The target is a transposase IS30-like HTH domain-containing protein from Edwardsiella.

Target sequence: MKRLWTKQEERQLEQGIADGQSLKAIAGQLGRTYASVSQKTYVMGLPRRAFYIDQWDINMAHALRAEGLTHPAIAEKLELERRTVDYIIYHKKPDSCHAAV

Starting minibinder: SDFKKIEEKVEALYKKNPDNPVVVVVYNHFIELLLARDKKDKEKDKDFNDAEDELIEFLEDFLNDPDDFDDFDESDEEFFDAFDEILELLKQ

Predicted structure:
Amino acid sequence: MKRLWTKQEERQLEQGIADGQSLKAIAGQLGRTYASVSQKTYVMGLPRRAFYIDQWDINMAHALRAEGLTHPAIAEKLELERRTVDYIIYHKKPDSCHAAV
Amino acid sequence: SDFKKIEEKVEALYKKNPDNPVVVVVYNHFIELLLARDKKDKEKDKDFNDAEDELIEFLEDFLNDPDDFDDFDESDEEFFDAFDEILELLKQ
């Protein structure tokens, strides 16, 4: 039987993140697995701007790289993690200004 | 571990299940592993091992206690087998 996340548990997760606690520490406090806490963090849209990148982010990161910005500078400007910028520059292609729908 | 096989399985899984939060989180962990592998500095091996450990821990937690999760579609159980295969490959 699934153990549903309660609003109290969700608030405790949110507060723990705001207090700078690790997800493992929060999992221990809630009696939840690390993976369940990690997934709930994603579902709630809490910190770790993981790979929710869209085509606009891809195009902008490539354009800024072409202007000579370093990956850390691009990350700061676009408010992305450096790892996300690395992924975009090495593994994603920008739109060729078109018309792809 | 057979990194290319892992990559192919994770990508296929994400393509088939892009709206399943458990699959998305596994995909995100794999992307961090891929990025750590491609680093060219002294921290490359540590970052790779750390990312690999986190992906293994996620998969083990899910496969051992799927009832601790409440935000995935159980009607498509195909990804359980894929997760088992990915975990096995990571531990080689």

Every structure and outcome here is computed, so the verdicts reflect predicted interfaces rather than measured affinities.

## F58M and D68N

Binder F58 rests against target A35 and S38, while binder D68 forms a salt bridge with target R32 and hydrogen-bonds to T33. What's the verdict on F58M with D68N? Unfavourable, with weaker predicted binding. The mutant cannot be placed reliably. Losing the ring, the charge or both may be responsible.

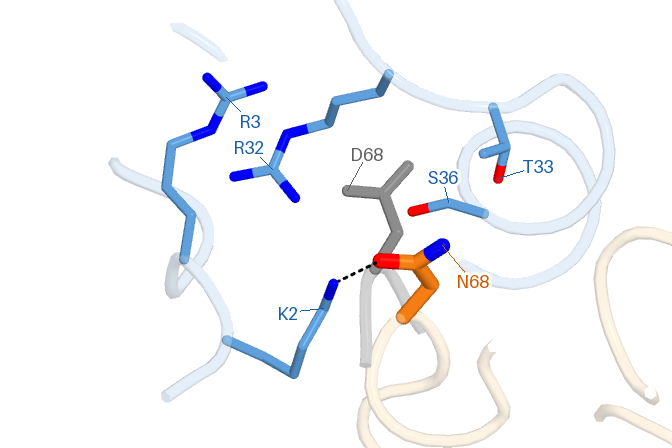
D68N near target R32, T33 and S36, with the old side chain gray, the new one orange and target residues blue. Each close-up shows one of several predicted models, with close polar atoms joined by dashes; the description keeps to bonds found in a majority of the models.

## D67F and D68F

Binder D67, beside D68 in a loop, hydrogen-bonds to the backbone of target M1 and R3. If D67F and D68F were made, would binding suffer? Yes, severely, in the prediction. No convincing complex emerges. Phenylalanine side chains offer neither charge nor hydrogen bonds, which probably suits this polar surface poorly.

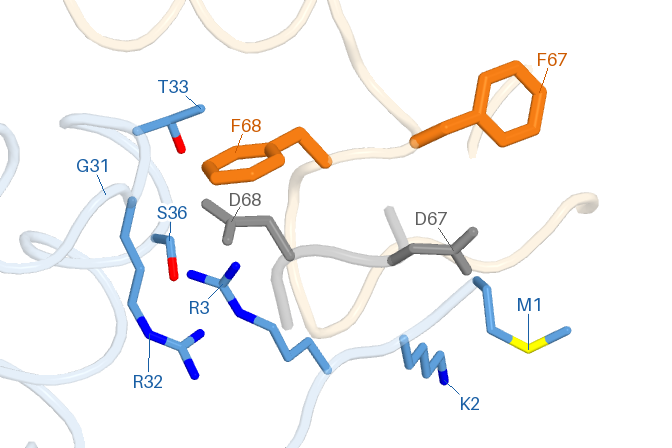
D67F and D68F near target M1, R3, R32 and T33.

## P21L and D70I

Binder P21 touches target Q39, Y42 and V43. In the loop, D70 contacts target L4 and W5 and pairs with K40. True or false: P21L with D70I strengthens binding. False; predicted binding gets weaker. The docking becomes uncertain. Isoleucine cannot reproduce aspartate's polar contacts, though leucine may share the blame.

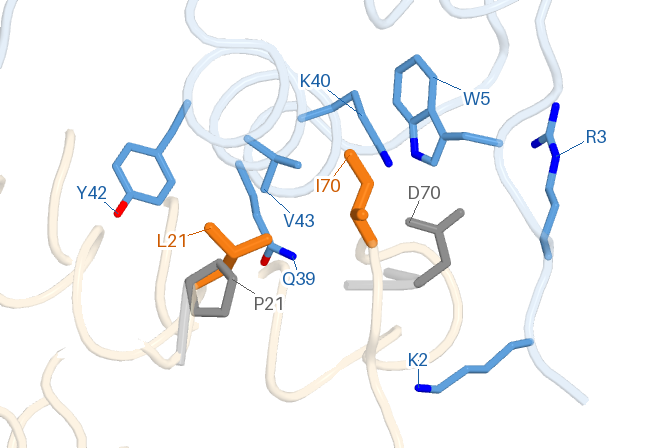
P21L and D70I, overlaid on the earlier pose, near target W5, K40 and Y42.

## V24M and D70Y

Binder V24, in helix 2, leans on target Y42, and D70 hydrogen-bonds to the target's W5 backbone. What's the verdict on V24M with D70Y? Unfavourable: binding is expected to weaken. No dependable arrangement is found. Both replacements are larger, so crowding is plausible.

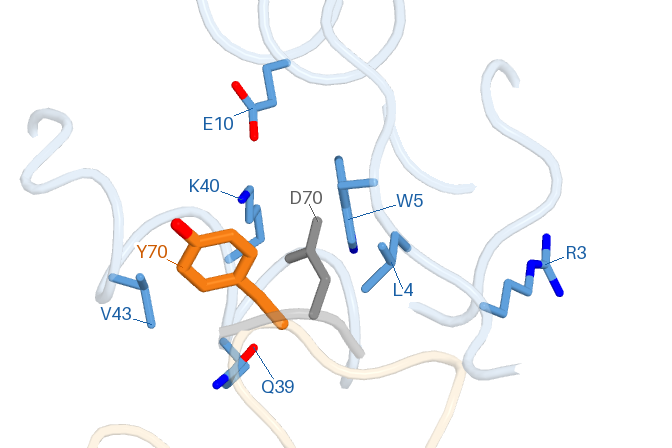
D70Y near target L4, W5 and K40.

## E32T and K39A

Binder E32 only grazes target F51, and binder K39 lies near target R83, another positive residue. Would E32T with K39A harm binding? No, predicted binding actually improves, and this mutant becomes the running best.

Binder T32 meets target R49, A39 makes no lasting contact, and binder H29 gains a hydrogen bond to target Y34. Relief of charge repulsion may help, although neither substitution is tested alone.

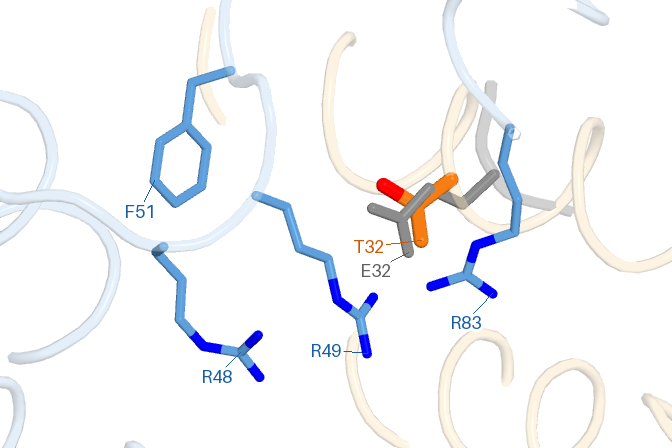
E32T near target R49 and F51.

## N28E and D70N

In the running best, binder N28 hydrogen-bonds to the target's F51 backbone, while D70 still pairs with target K40. True or false: N28E with D70N strengthens binding. False; predicted binding is essentially unchanged, and neither substitution is kept.

The binder shifts. Its E28 forms a salt bridge with target R48 and a hydrogen bond with Y87, while its N70 retains only the contact with target L4. Gains at one site may offset losses at the other.

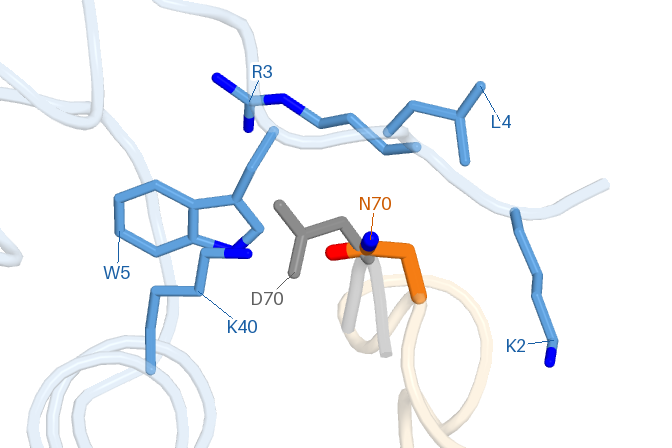
D70N near target L4, W5 and K40.

## E57Y and D61E

In helix 3, binder E57 pairs with target K24 and touches Y34. Binder D61 hydrogen-bonds to the backbone of target Y34 and A35. What's the verdict on E57Y with D61E? Very unfavourable, with much weaker predicted binding. The mutant finds no clear position. Tyrosine gives up a salt bridge, and glutamate may be too long to sit neatly against that backbone.

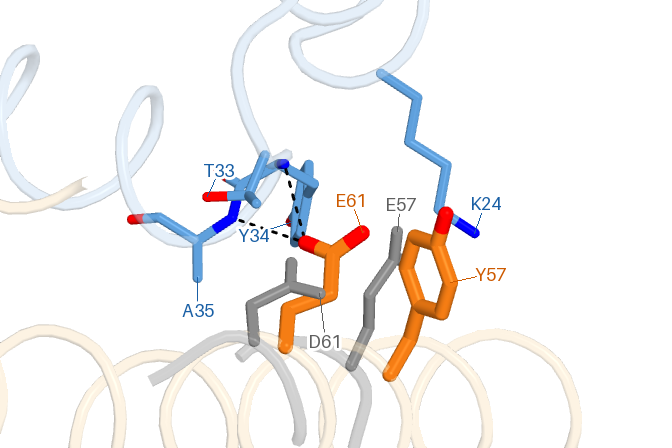
E57Y and D61E near target K24, Y34 and A35.

## F58H and D68R

Binder F58 still covers target A35 and S38, and D68 pairs with target R32. If F58H and D68R were made, would binding suffer? Yes, the prediction falls sharply. There is no trustworthy pose to inspect, but arginine would bring positive charge up to target R32, and histidine makes a more polar packing surface.

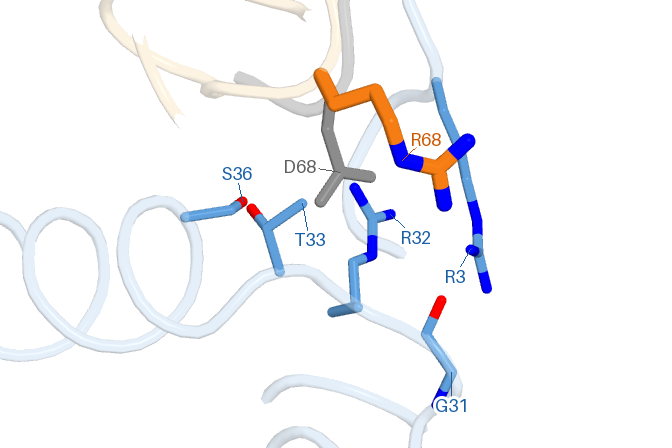
D68R, overlaid on the earlier pose, near target R32, T33 and S36.

## H29F and I31P

In helix 2, binder H29 hydrogen-bonds to target Y34, and I31 lies against target Y87. True or false: H29F with I31P strengthens binding. False; modelled binding gets weaker.

The pose moves, binder F29 meets target F51 instead, and P31 makes no persistent contact. Phenylalanine cannot keep the hydrogen bond, and proline may disturb the helix.

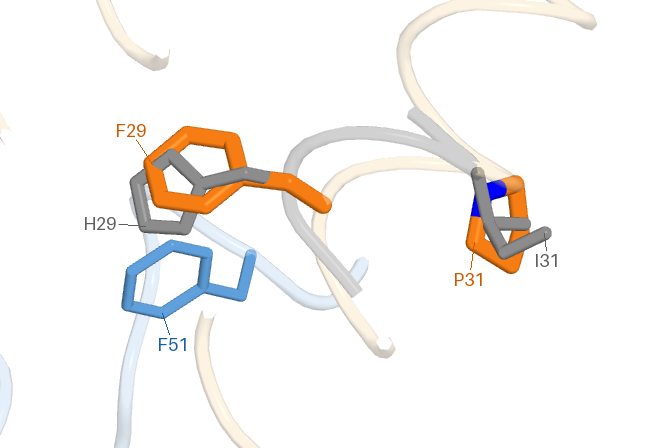
H29F and I31P near target F51, with the old binder overlaid on the new pose.

## V25L and D70M

Binder V25 nestles against target Q39 and Y42, while D70 links target W5 and K40. What's the verdict on V25L with D70M? Unfavourable, with weaker computed binding.

Binder L25 adds a contact with target S38, but M70 loses the W5 hydrogen bond and the salt bridge. Binder D67 and D68 also lose hydrogen bonds, suggesting that the loop's contacts depend on one another.

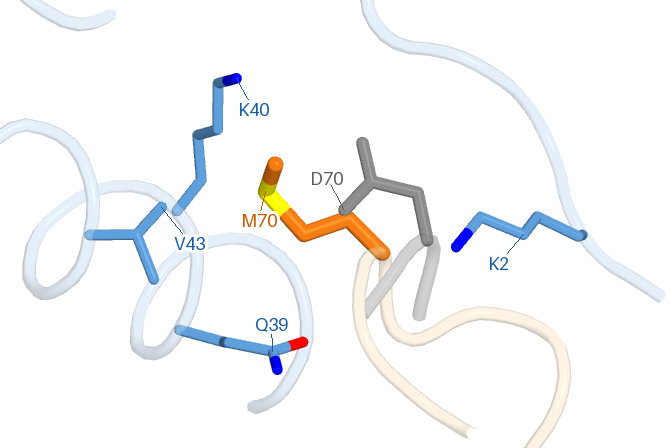
D70M near target K2, Q39 and K40, with the old binder overlaid on the new pose.

## Y14I and D70Y

Binder Y14, in helix 1, just brushes target I53, whereas D70 engages target L4, W5 and K40. Would binding suffer from Y14I with D70Y? Yes, heavily, by prediction. The complex is poorly defined. Both mutants carrying D70Y fare badly, which casts suspicion on the bulky ring without isolating it.

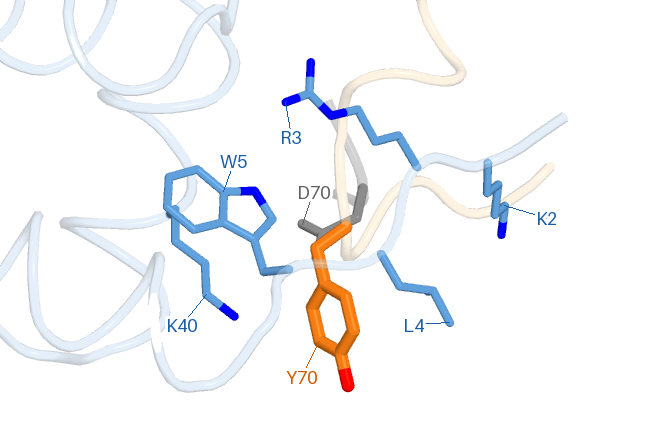
D70Y near target K2, W5 and K40.

## E54K and D61N

Binder E54 touches target Y34 and pairs with R49, while D61 holds the backbone of target Y34 and A35. True or false: E54K with D61N strengthens binding. False; predicted binding is far weaker. No binding mode is credible. The pair removes two acids and adds a lysine, probably a poor match for nearby target K24 and R49.

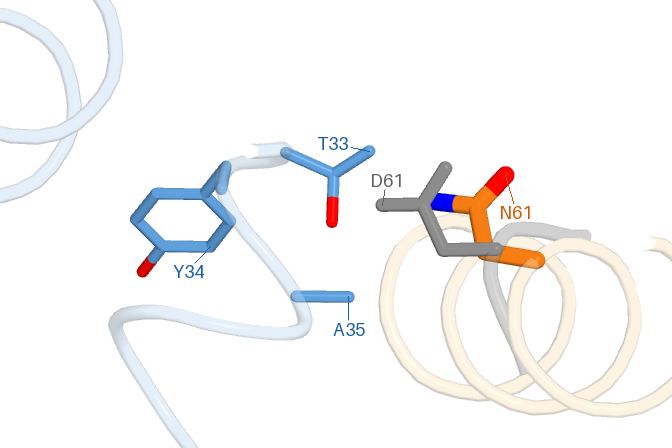
D61N near target T33, Y34 and A35.

## L35F and E54D

Binder L35, in helix 2, contacts target R83 and Y87, and E54 reaches target R49. What's the verdict on L35F with E54D? Favourable: predicted binding improves, and both substitutions join the running best.

Binder F35 packs against target F51, T84 and Y87, while D54 switches its salt bridge to target K24. A broader ring plausibly suits this aromatic patch, and the shorter acid preserves the negative charge. Either could supply the gain.

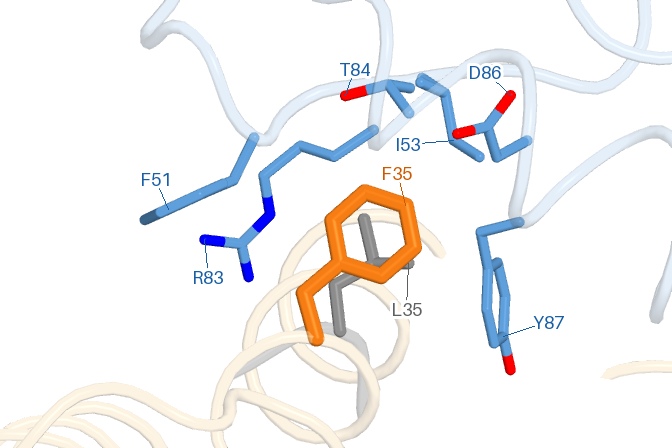
L35F near target F51, T84 and Y87.

## Y27M and D71N

Binder Y27 scarcely reaches target I53 and K92, and D71 now only skims target Q39 and V43. If Y27M and D71N were made, would binding suffer? No, it is expected to hold steady, and the running best stands.

Neither replacement makes a firm contact, so little seems to be at stake. Elsewhere, binder D38 gains a hydrogen bond to target H91, while F35 loses touch with target F51.

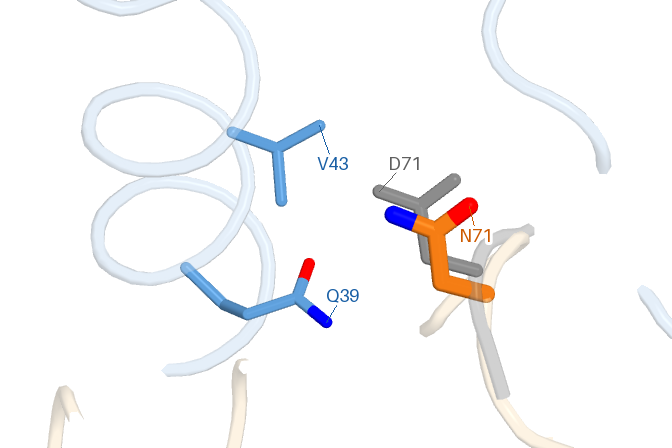
D71N near target Q39 and V43.

## D61E and D70E

Binder D61 sits against target T33 and A35, and D70 against target L4 and W5. True or false: D61E with D70E, which preserves both charges, strengthens binding. False; predicted binding drops steeply.

Binder E70 keeps the old contacts, and E61 keeps its hydrogen bonds but stops packing against target A35. Binder D65 and D68 lose their packing on target T33. Extra length may loosen the fit, though these modest changes hardly explain so large a loss.

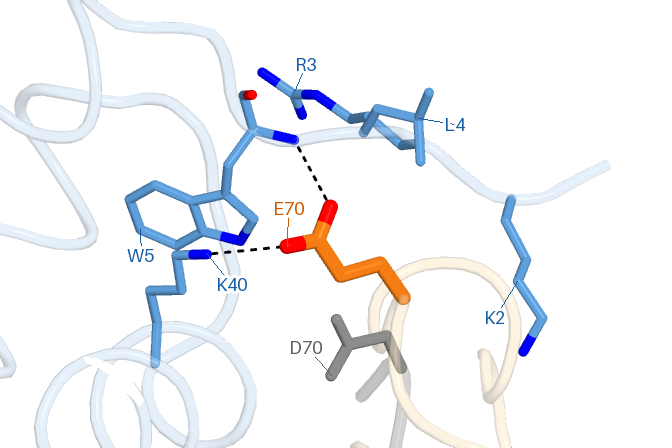
D70E near target L4, W5 and K40.

## D38F and D61L

Binder D38 has no consistent target partner, while D61 hydrogen-bonds to the backbone of target Y34 and A35. What's the verdict on D38F with D61L? Strongly unfavourable in the prediction. The binder's placement becomes doubtful. Leucine cannot accept those hydrogen bonds. Every mutant replacing D61 fares much worse, suggesting that both its length and charge matter, although each carries a second substitution.

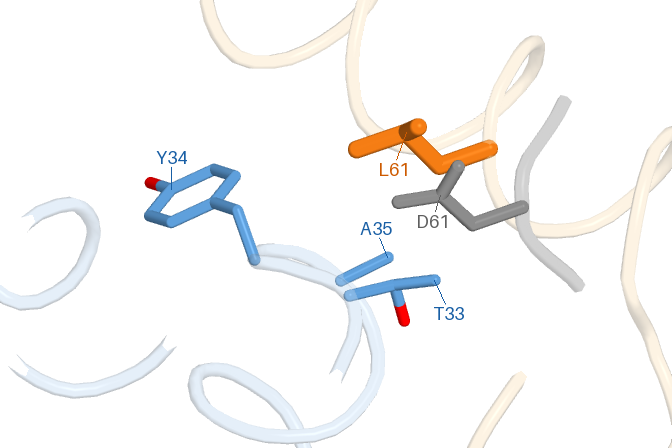
D61L near target T33, Y34 and A35.

## P21S and A82T

Binder P21, in helix 2, contacts target Q39, Y42 and V43, while A82, in helix 4, has no regular target contact. Would P21S with A82T hurt binding? No, predicted binding improves, and both are kept.

Binder S21 gives up target V43 but hydrogen-bonds to Q39, and D70 gains a backbone hydrogen bond to target K2. Binder T82 still has no partner, so the serine hydroxyl is the likelier cause, though this remains an inference.

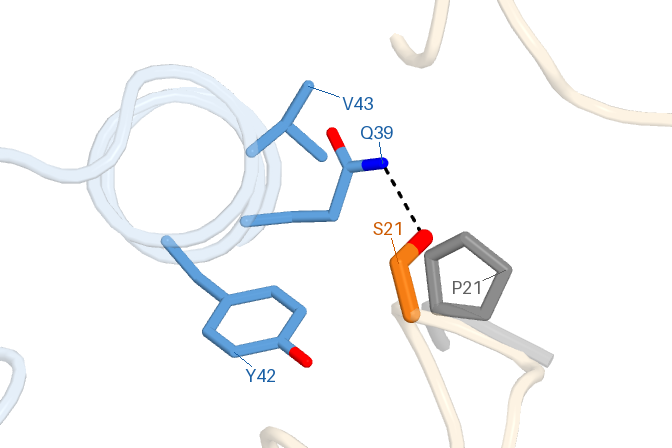
P21S near target Q39, Y42 and V43.

## What the target wants

The best design combines E32T, K39A, L35F, E54D, P21S and A82T. It has a confidently modelled interface and is predicted to bind far better than the starting binder.

Final sequence: SDFKKIEEKVEALYKKNPDNSVVVVVYNHFITLLFARDAKDKEKDKDFNDAEDDLIEFLEDFLNDPDDFDDFDESDEEFFDTFDEILELLKQ

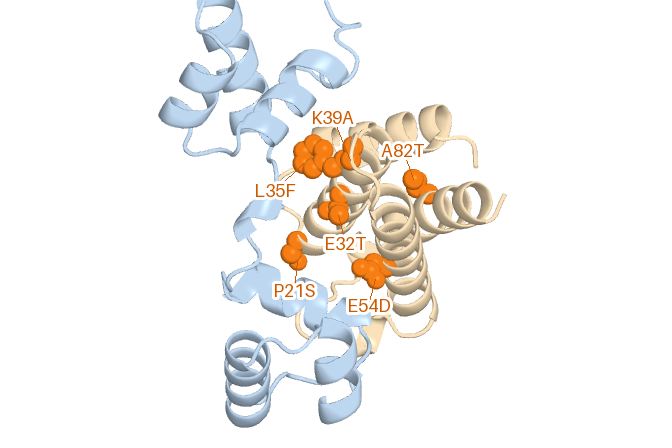
The final complex, with the target pale blue, the binder pale orange and side chains that differ from the start as orange spheres.

The predictions favor an acidic helix 3 and loop. Binder D61 meets the backbone of target Y34 and A35, D67 holds the target's N-terminal segment, and D68 pairs with target R32. Binder D70 links target W5 and K40, with asparagine tolerated alongside N28E. Acids at binder positions 54 and 57 face target K24.

Hydrophobic side chains supply the packing: binder V24 and V25 on target Y42, I31, L34 and F35 around target Y87, and F58 and F69 on target A35. Hydrogen bonds from binder S21 to target Q39 and binder H29 to target Y34 complement them.

The predictions discourage positive charge facing the target's basic residues, proline in the middle of helix 2, replacing D61 or D68, and bulky hydrophobic residues in place of the loop's contacting aspartates. Because the substitutions come in pairs, these preferences are firmest where several mutants agree.